# A minibinder against a bacterial exonuclease domain-containing protein

The starting design was a 63-residue minibinder with one helix and four strands, which laid its sheet against a bacterial exonuclease domain-containing protein. All structures and binding effects described here were predicted by a model, not measured in experiments.

Target sequence: MFLIYDTETTGLPNDYKAAWSDSENWPRMVQISWQLHNELGELVEVKNYIVKPEDYEIPYAVAKIHGITTQRAQKQGVSLDFVLQDFNRVLEQSQFVVGHNISFDNNIIGAEFYRKQIATTLAKLNTLDTQHESTTFCALPGGFS

Starting binder sequence: MSEFAREAVRRARENPDQQIQTLRSGGREFRVHVFWDPERNRVAVVYTDVETGEAYVAERRLR

Folding the sequences together gives this model.
């Protein structure tokens, strides 16, 4: 199977090349959504979690973009520990992860795994960046078949 | 184009509801499908223009 996922956060990192173990560099994950697909491309599982904030606030400017205020996340959010364990459950069924600029999302959730000292296989999985793969036909004349 | 890529394009057309995401690029909008051949460890990413129905495929090997 393969896993497609995307995150919403409290902002942007200071350094996009920092290790995810640099906890102060990486913003907090406020939402995660994923889709698990089989090799035939069929949908097997869909999840969407708002994450309950741990001693931080979601900046207003960011909440305006993704619609998740601190108050909404406190009320509707699921514990980070549960979300990370459930994500590991689908990672263990996955041969690769897919997403738009997926290395960013890997670092966002990777930092959360590090903060919680929860082991994960995420760093060992192959990635497929759908933004990167599209650049060829968006940049070249003719791409019709 | 490989046989796998041709199959991926056909399957994307037959199964628009199996898209993994929508991508906007250059004022165009695309449905995105991903197909995997585990025996050869290859993936095909199919981008289907939502207005024209034209499909573009990128194929690569995983590791």
């Amino acid at each position: 199977m393969f896993l497609i996922y995307d995150t919403e956060t409290t902002g942007l990192p200071n350094d996009y090349k920092a290790a995810w173990s640099d906890s102060e560099n990486w913003p907090r994950m406020v939402q995660i959504s994923w889709q698990l697909h089989n090799e035939l491309g069929e949908l097997v599982e869909v999840k969407n979690y708002i994450v309950k904030p741990e001693d931080y606030e979601i900046p207003y400017a960011v909440a305006k973009i993704h619609g998740i205020t601190t108050q909404r996340a406190q009320k509707q959010g699921v514990s980070l520990d549960f979300v990370l364990q459930d994500f590991n459950r689908v990672l263990e069924q996955s041969q690769f992860v897919v997403g738009h600029n997926i290395s960013f999302d890997n670092n966002i959730i990777g930092a959360e795994f590090y903060r919680k000292q929860i082991a994960t296989t995420l760093a060992k999985l192959n990635t497929l960046d759908t933004q990167h793969e599209s650049t060829t036909f968006c940049a070249l004349p003719g791409g019709f078949s | 184009m490989s046989e796998f890529a041709r199959e991926a394009v056909r399957r994307a057309r037959e199964n628009p509801d199996q898209q993994i995401q929508t991508l906007r690029s250059g004022g165009r909008e695309f449905r995105v499908h991903v197909f995997w051949d585990p025996e050869r460890n290859r993936v095909a990413v199919v981008y289907t223009d939502v207005e024209t129905g034209e499909a573009y495929v990128a194929e690569r090997r995983l590791r």

In the middle of the interface, binder Val34, Trp36, Val43 and Val45 covered a hydrophobic patch formed by target Phe2, Phe96 and Leu128. To one side, binder Ile20 met target Ile4 and His37. To the other, binder Tyr47, Tyr56 and Arg60 faced the target helix bearing Glu133 and Phe137. Each round edited the current lead, initially this design, and was compared with it.

## The face of the sheet

Round 1 tried L23P+R60L. Binder Leu23 had grazed target His100, Thr130 and Ser134, while binder Arg60 lay against target Leu128 and formed a salt bridge with Glu133. The pair was predicted to weaken binding and was dropped. The variant could not be placed reliably on the target. A proline in a strand and a lost charge pair were both plausible causes.

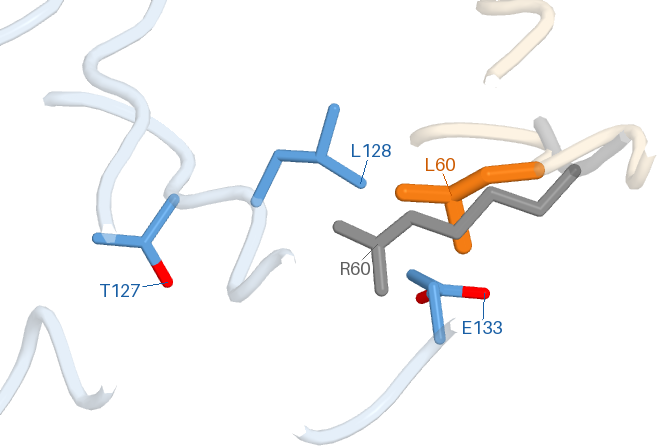
R60L, with the variant laid onto the earlier pose, showing the old side chain in gray, the new one in orange, and target Thr127, Leu128 and Glu133 in blue. Each close-up shows one of several predicted models, with close polar atoms joined by dashes; the text goes by what most predictions agree on, which may be fewer bonds.

Round 2 combined I20Y+W36P. Binder Ile20 had touched target Ile4 and His37, and binder Trp36 had rested on target Glu39, Gln95 and Phe96. Predicted affinity was far lower, and no dependable binding mode emerged. Tyrosine may have been too bulky, or proline, which lacks a backbone NH, may have disrupted the second strand.

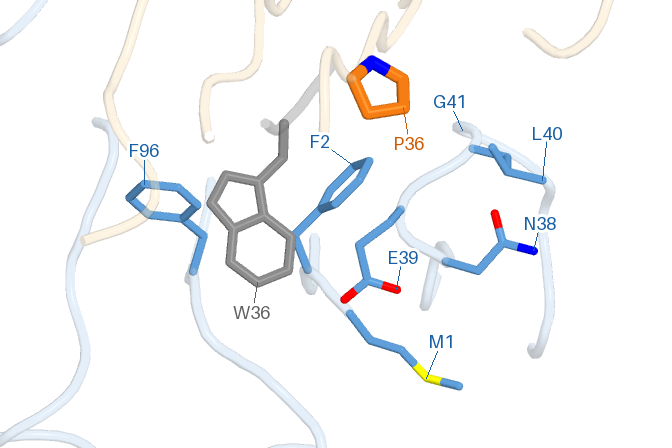
W36P beside target Phe2, Glu39, Leu40 and Phe96.

Round 3 made W36L alone, replacing the ring that lay against target Glu39, Gln95 and Phe96. The edit was predicted to be damaging, and the binder's placement was again uncertain. Because leucine is hydrophobic and fits well in strands, the result suggested that the breadth of the tryptophan ring mattered.

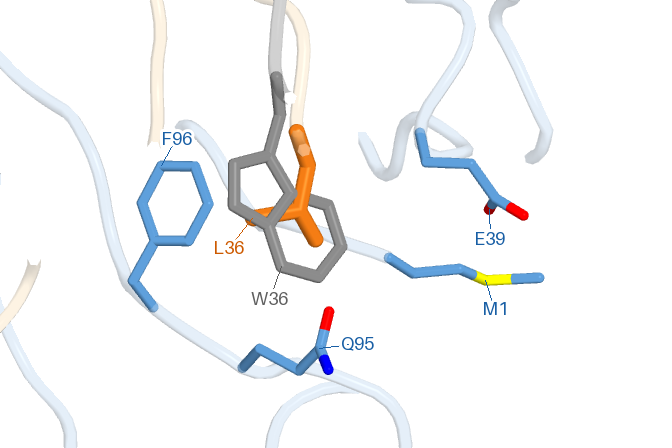
W36L with target Glu39, Gln95 and Phe96.

## The rim and the outer strands

In round 4, E54Q altered a fourth-strand residue that only brushed target Phe144. Predicted affinity was essentially unchanged, and the edit was not kept. Glutamine found no lasting partner, so the charge here probably contributed little.

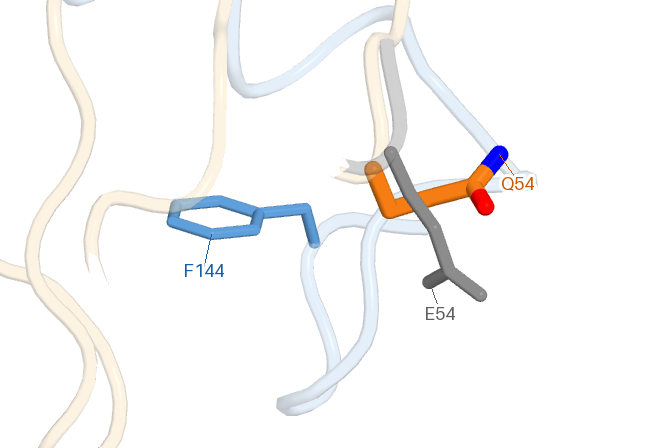
E54Q near target Phe144.

Round 5 introduced Y56F, where the binder's tyrosine had touched target Phe137 and Gly143. The edit was predicted to be tolerated, without displacing the current lead. Phenylalanine retained only the contact with target Phe137, suggesting that the hydroxyl was dispensable.

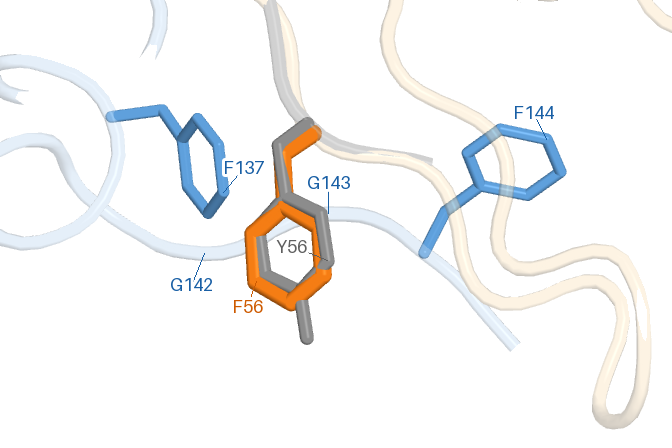
Y56F with target Phe137, Gly143 and Phe144.

Round 6 paired I20V+L62N. Binder Ile20 had sat against target Ile4 and His37, and binder Leu62, in the terminal loop, against target Phe96. Predicted binding stayed about level, and neither edit was carried forward. Both new residues kept those partners. Binder Gln19 gained a backbone hydrogen bond to target Gln35, while binder Val43 and Arg60 lost touch with target Leu128, so gains and losses may have cancelled.

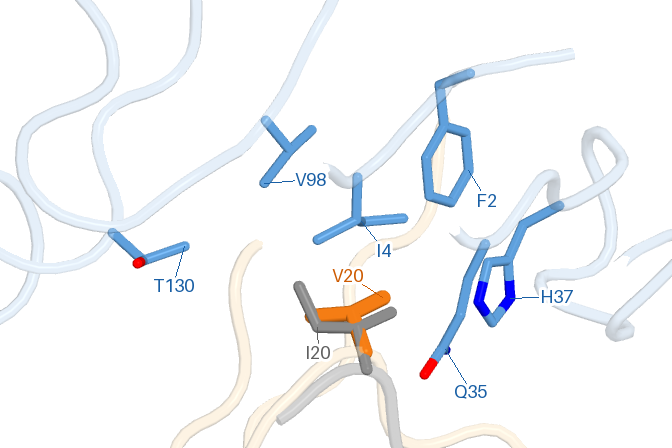
I20V among target Ile4, Gln35 and His37.

Round 7 tested R13Q on the binder's helix, where arginine had scarcely reached target Ser145. The edit was predicted to be neutral and was set aside. Glutamine made no persistent contact, consistent with a peripheral position.

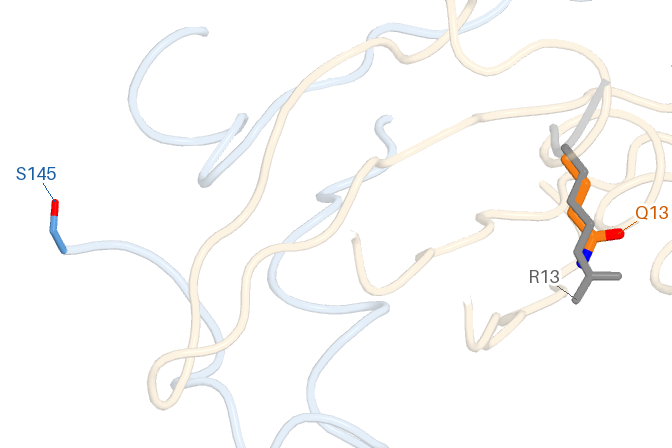
R13Q near target Ser145.

With W36A+R60N, round 8 removed the binder's ring over target Glu39, Gln95 and Phe96, along with the arginine beside target Leu128 and Glu133. Predicted affinity was lower. No trustworthy arrangement of the complex emerged, and although the result fitted a need for tryptophan, the share due to each edit remained unknown.

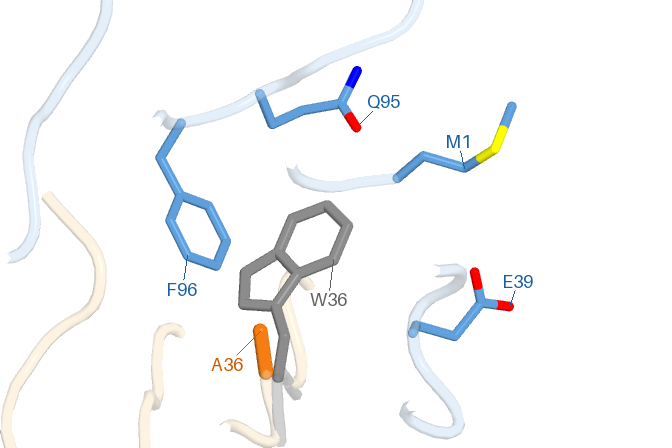
W36A, with the variant laid onto the earlier pose, beside target Glu39, Gln95 and Phe96.

Round 9 made I20V by itself, trimming a methyl group from the side chain facing target Ile4 and His37. This was predicted to strengthen binding, and the variant became the current lead. Valine kept both partners, and binder Arg60 slipped away from target Leu128, so the contacts did not explain the gain. The smaller side chain may have fitted more comfortably. In hindsight, L62N had probably offset this benefit in round 6.

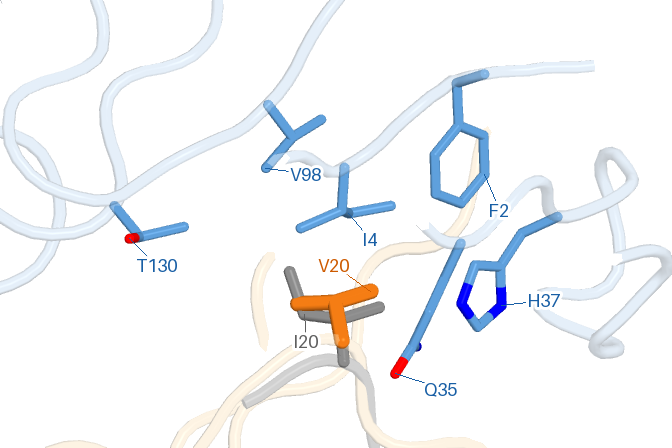
I20V with target Phe2, Ile4, His37 and Val98.

Round 10 brought Q18N+L23M. In the current lead, binder Gln18 touched target Glu42 from a loop, and binder Leu23 touched target His100. The pair was predicted to be advantageous and was carried forward. Binder Asn18 lay against target Gly41 and Glu42 and hydrogen-bonded to the backbone of Leu43, while binder Met23 met target Thr130. The shorter amide may have suited the target loop's spacing, though neither edit was tested alone.

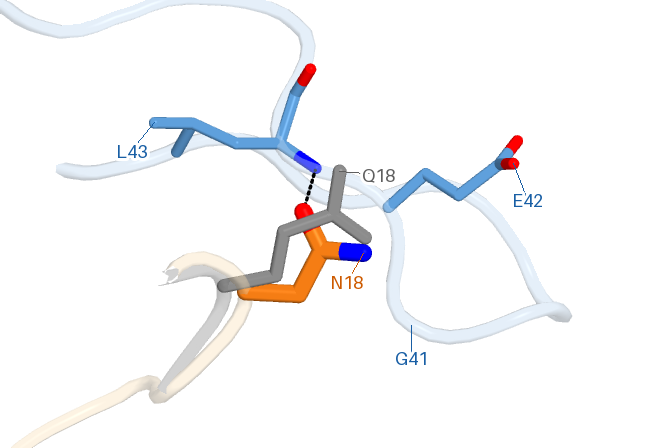
Q18N beside target Gly41, Glu42 and Leu43.

## The central strands

In round 11, V34A shortened a binder side chain nestled among target Phe2, Phe96 and Leu128. Binding was predicted to weaken, so valine stayed. Alanine reached only target Phe2, probably leaving a gap in the hydrophobic center.

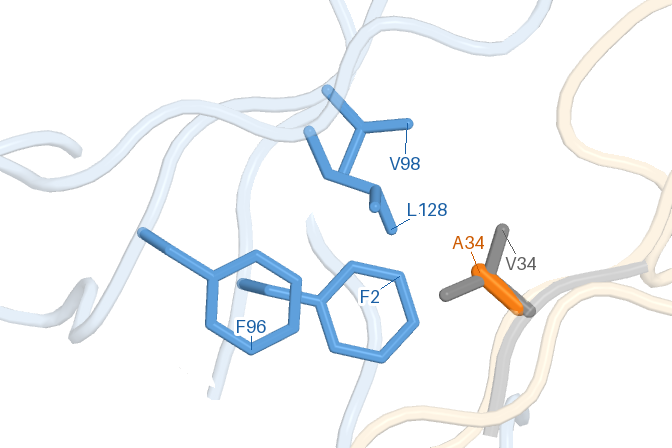
V34A with target Phe2, Phe96 and Leu128.

Round 12 tried Y47F. Binder Tyr47 had hydrogen-bonded to the target backbone at Thr130 and Ser134 and leaned on target Glu133, Ser134 and Phe137. Predicted affinity was higher, and the edit joined the current lead. Phenylalanine gave up the hydrogen bonds, kept the packing and added target Phe144. A hydroxyl must shed water to enter an interface, and its bonds here may not have repaid that cost.

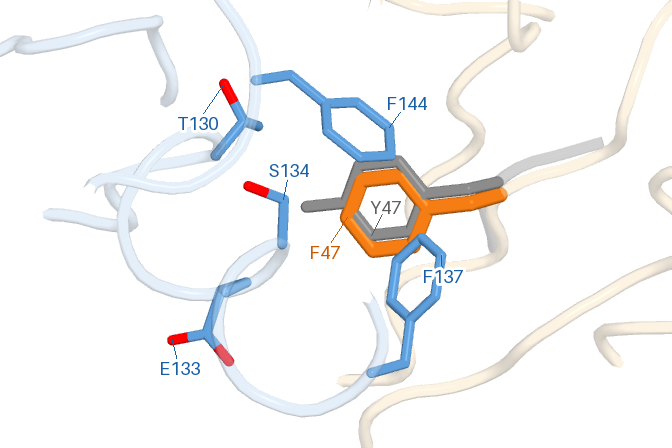
Y47F among target Thr130, Ser134, Phe137 and Phe144.

Round 13 made V43F, where the binder's valine had met target Phe96 and Leu128. The edit was predicted to be severely damaging and was discarded. The ring contacted target Leu128 and Glu133 but not Phe96, and binder Val34 lost its hold on target Leu128. The added bulk probably disturbed an already close fit.

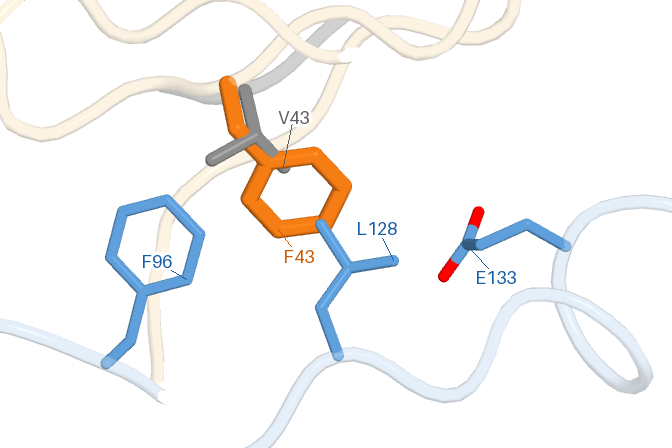
V43F with target Phe96, Leu128 and Glu133.

## The target's flanking loops and helix

Round 14 tested R11H, at a binder helix position that rested against target Leu40. Predicted affinity fell, and arginine was retained. Histidine held no stable contact, and binder Leu62 parted from target Asn126. The shorter side chain probably could not span the distance to the target loop.

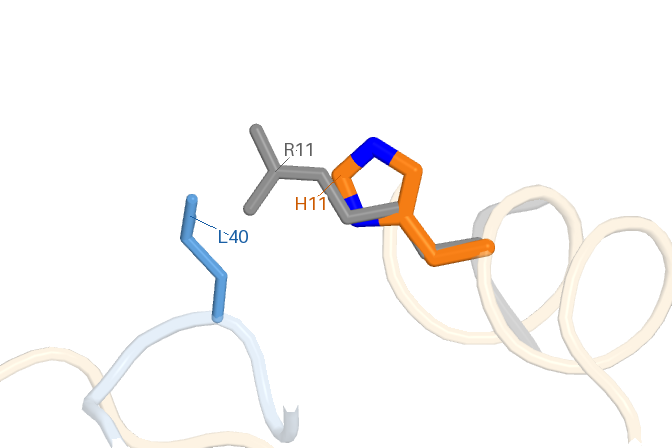
R11H near target Leu40.

Round 15 combined M23S+F30W. Binder Met23 had by then been touching target Thr130 and Phe144, the latter shared with binder Phe30. The pair was predicted to weaken binding and was not kept. Binder Ser23 hydrogen-bonded to target Ser134 and binder Trp30 met target Phe137, but both left Phe144, and binder Val43 and Val45 lost target Leu128. The new contacts apparently did not make up for the lost hydrophobic packing.

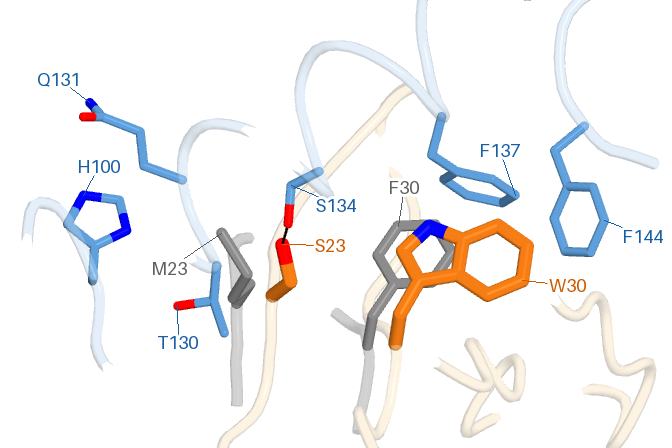
M23S+F30W with target Thr130, Ser134, Phe137 and Phe144.

In round 16, V20H+R24F changed the first strand. Binder Val20 had touched target Ile4 and His37, and binder Arg24 had shared a backbone hydrogen bond with target Ser145. Predicted affinity dropped sharply, leaving the current lead in place. Binder His20 contacted target Gln35 instead, including through a backbone hydrogen bond, and binder Phe24 had no regular partner. Binder Arg11, Gln19 and Met23 gained contacts, but Asn18 lost its grip on target Gly41, Glu42 and Leu43. Histidine may have been too large or polar for valine's site, although R24F could also have contributed.

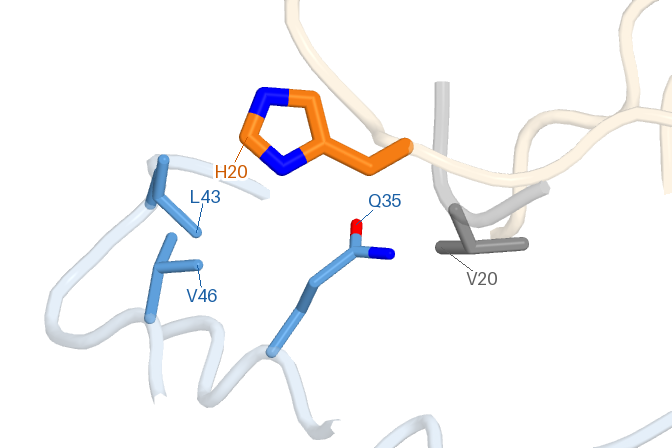
V20H, with the old binder laid onto the new pose, beside target Gln35, Leu43 and Val46.

Round 17 introduced P38K+A58V. Binder Pro38 had rested on target Glu39, and binder Ala58 had only skimmed target Glu133 and Thr136. Together the edits were predicted to strengthen binding, and both were adopted. Binder Lys38 made just glancing contact with target Glu39, whereas binder Val58 settled against target Thr136 and Phe137. Filling space beside the target helix was a plausible explanation, but the two effects were not separated.

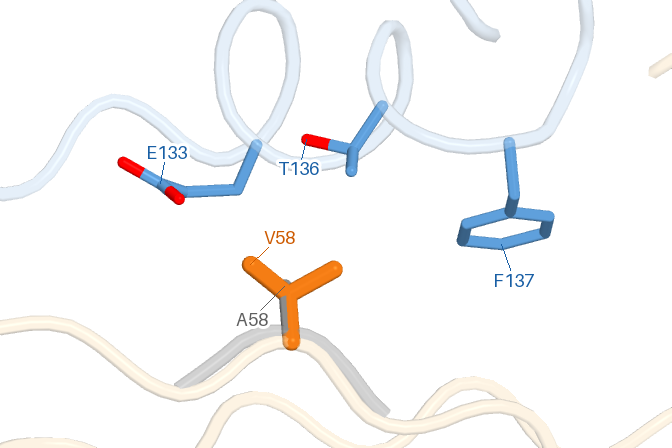
A58V with target Glu133, Thr136 and Phe137.

Round 18 tried Q21A+F35V. Binder Gln21 had touched target Ile4 and Thr130, hydrogen-bonding to the latter, and binder Phe35 had covered target Leu40 and Gly41. The pair was predicted to be highly damaging and was rejected. Alanine hardly reached target Thr130, and valine kept only target Leu40. Despite some new contacts elsewhere, binder Val34 lost target Phe96 and Leu128, and binder Met23 lost target Phe144. Shrinking both side chains may have shifted how the sheet sat.

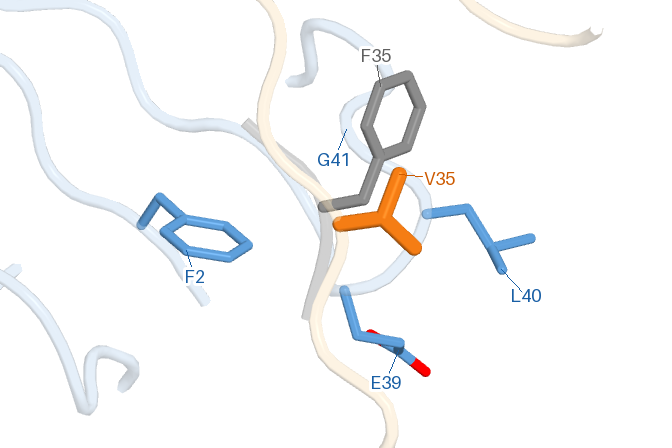
F35V beside target Phe2, Leu40 and Gly41.

## The whole interface

The best design was the current lead from round 17, carrying Q18N+I20V+L23M+P38K+Y47F+A58V. Its predicted binding was far better than that of the starting design, and its interface was modelled with confidence.

Final binder sequence: MSEFAREAVRRARENPDNQVQTMRSGGREFRVHVFWDKERNRVAVVFTDVETGEAYVVERRLR

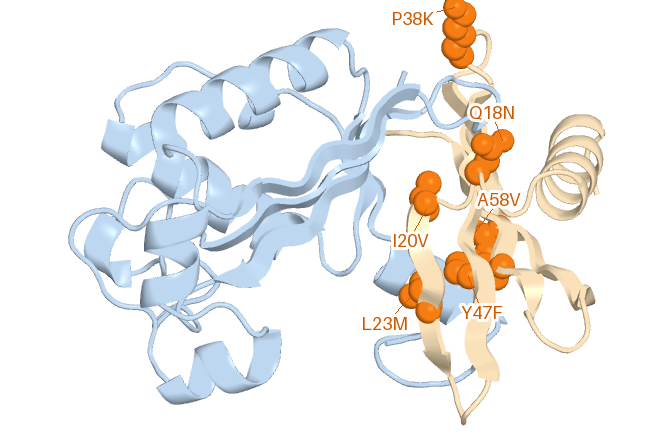
The final complex, with the target in pale blue, the binder in pale orange and the side chains that differ from the start as orange spheres.

The predictions favored a closely fitted hydrophobic center, with valines at binder positions 34 and 43 over target Phe96 and Leu128 and tryptophan at 36 beside them. They preferred valine at binder position 20 against target Ile4 and His37, phenylalanine at 47 against the target helix, and arginine over histidine at 11. Either tyrosine or phenylalanine served at binder position 56.

Paired edits gave less direct support to binder Asn18, Gln21 and Arg60 as polar anchors, and to binder Met23, Phe30, Phe35 and Val58 for packing around the center. Removing charge at binder positions 13 and 54 made little predicted difference. The predictions argued against shrinking binder Val34 or Trp36 and enlarging Val43, and, more tentatively, against large rings at position 20 and prolines in the binder's strands.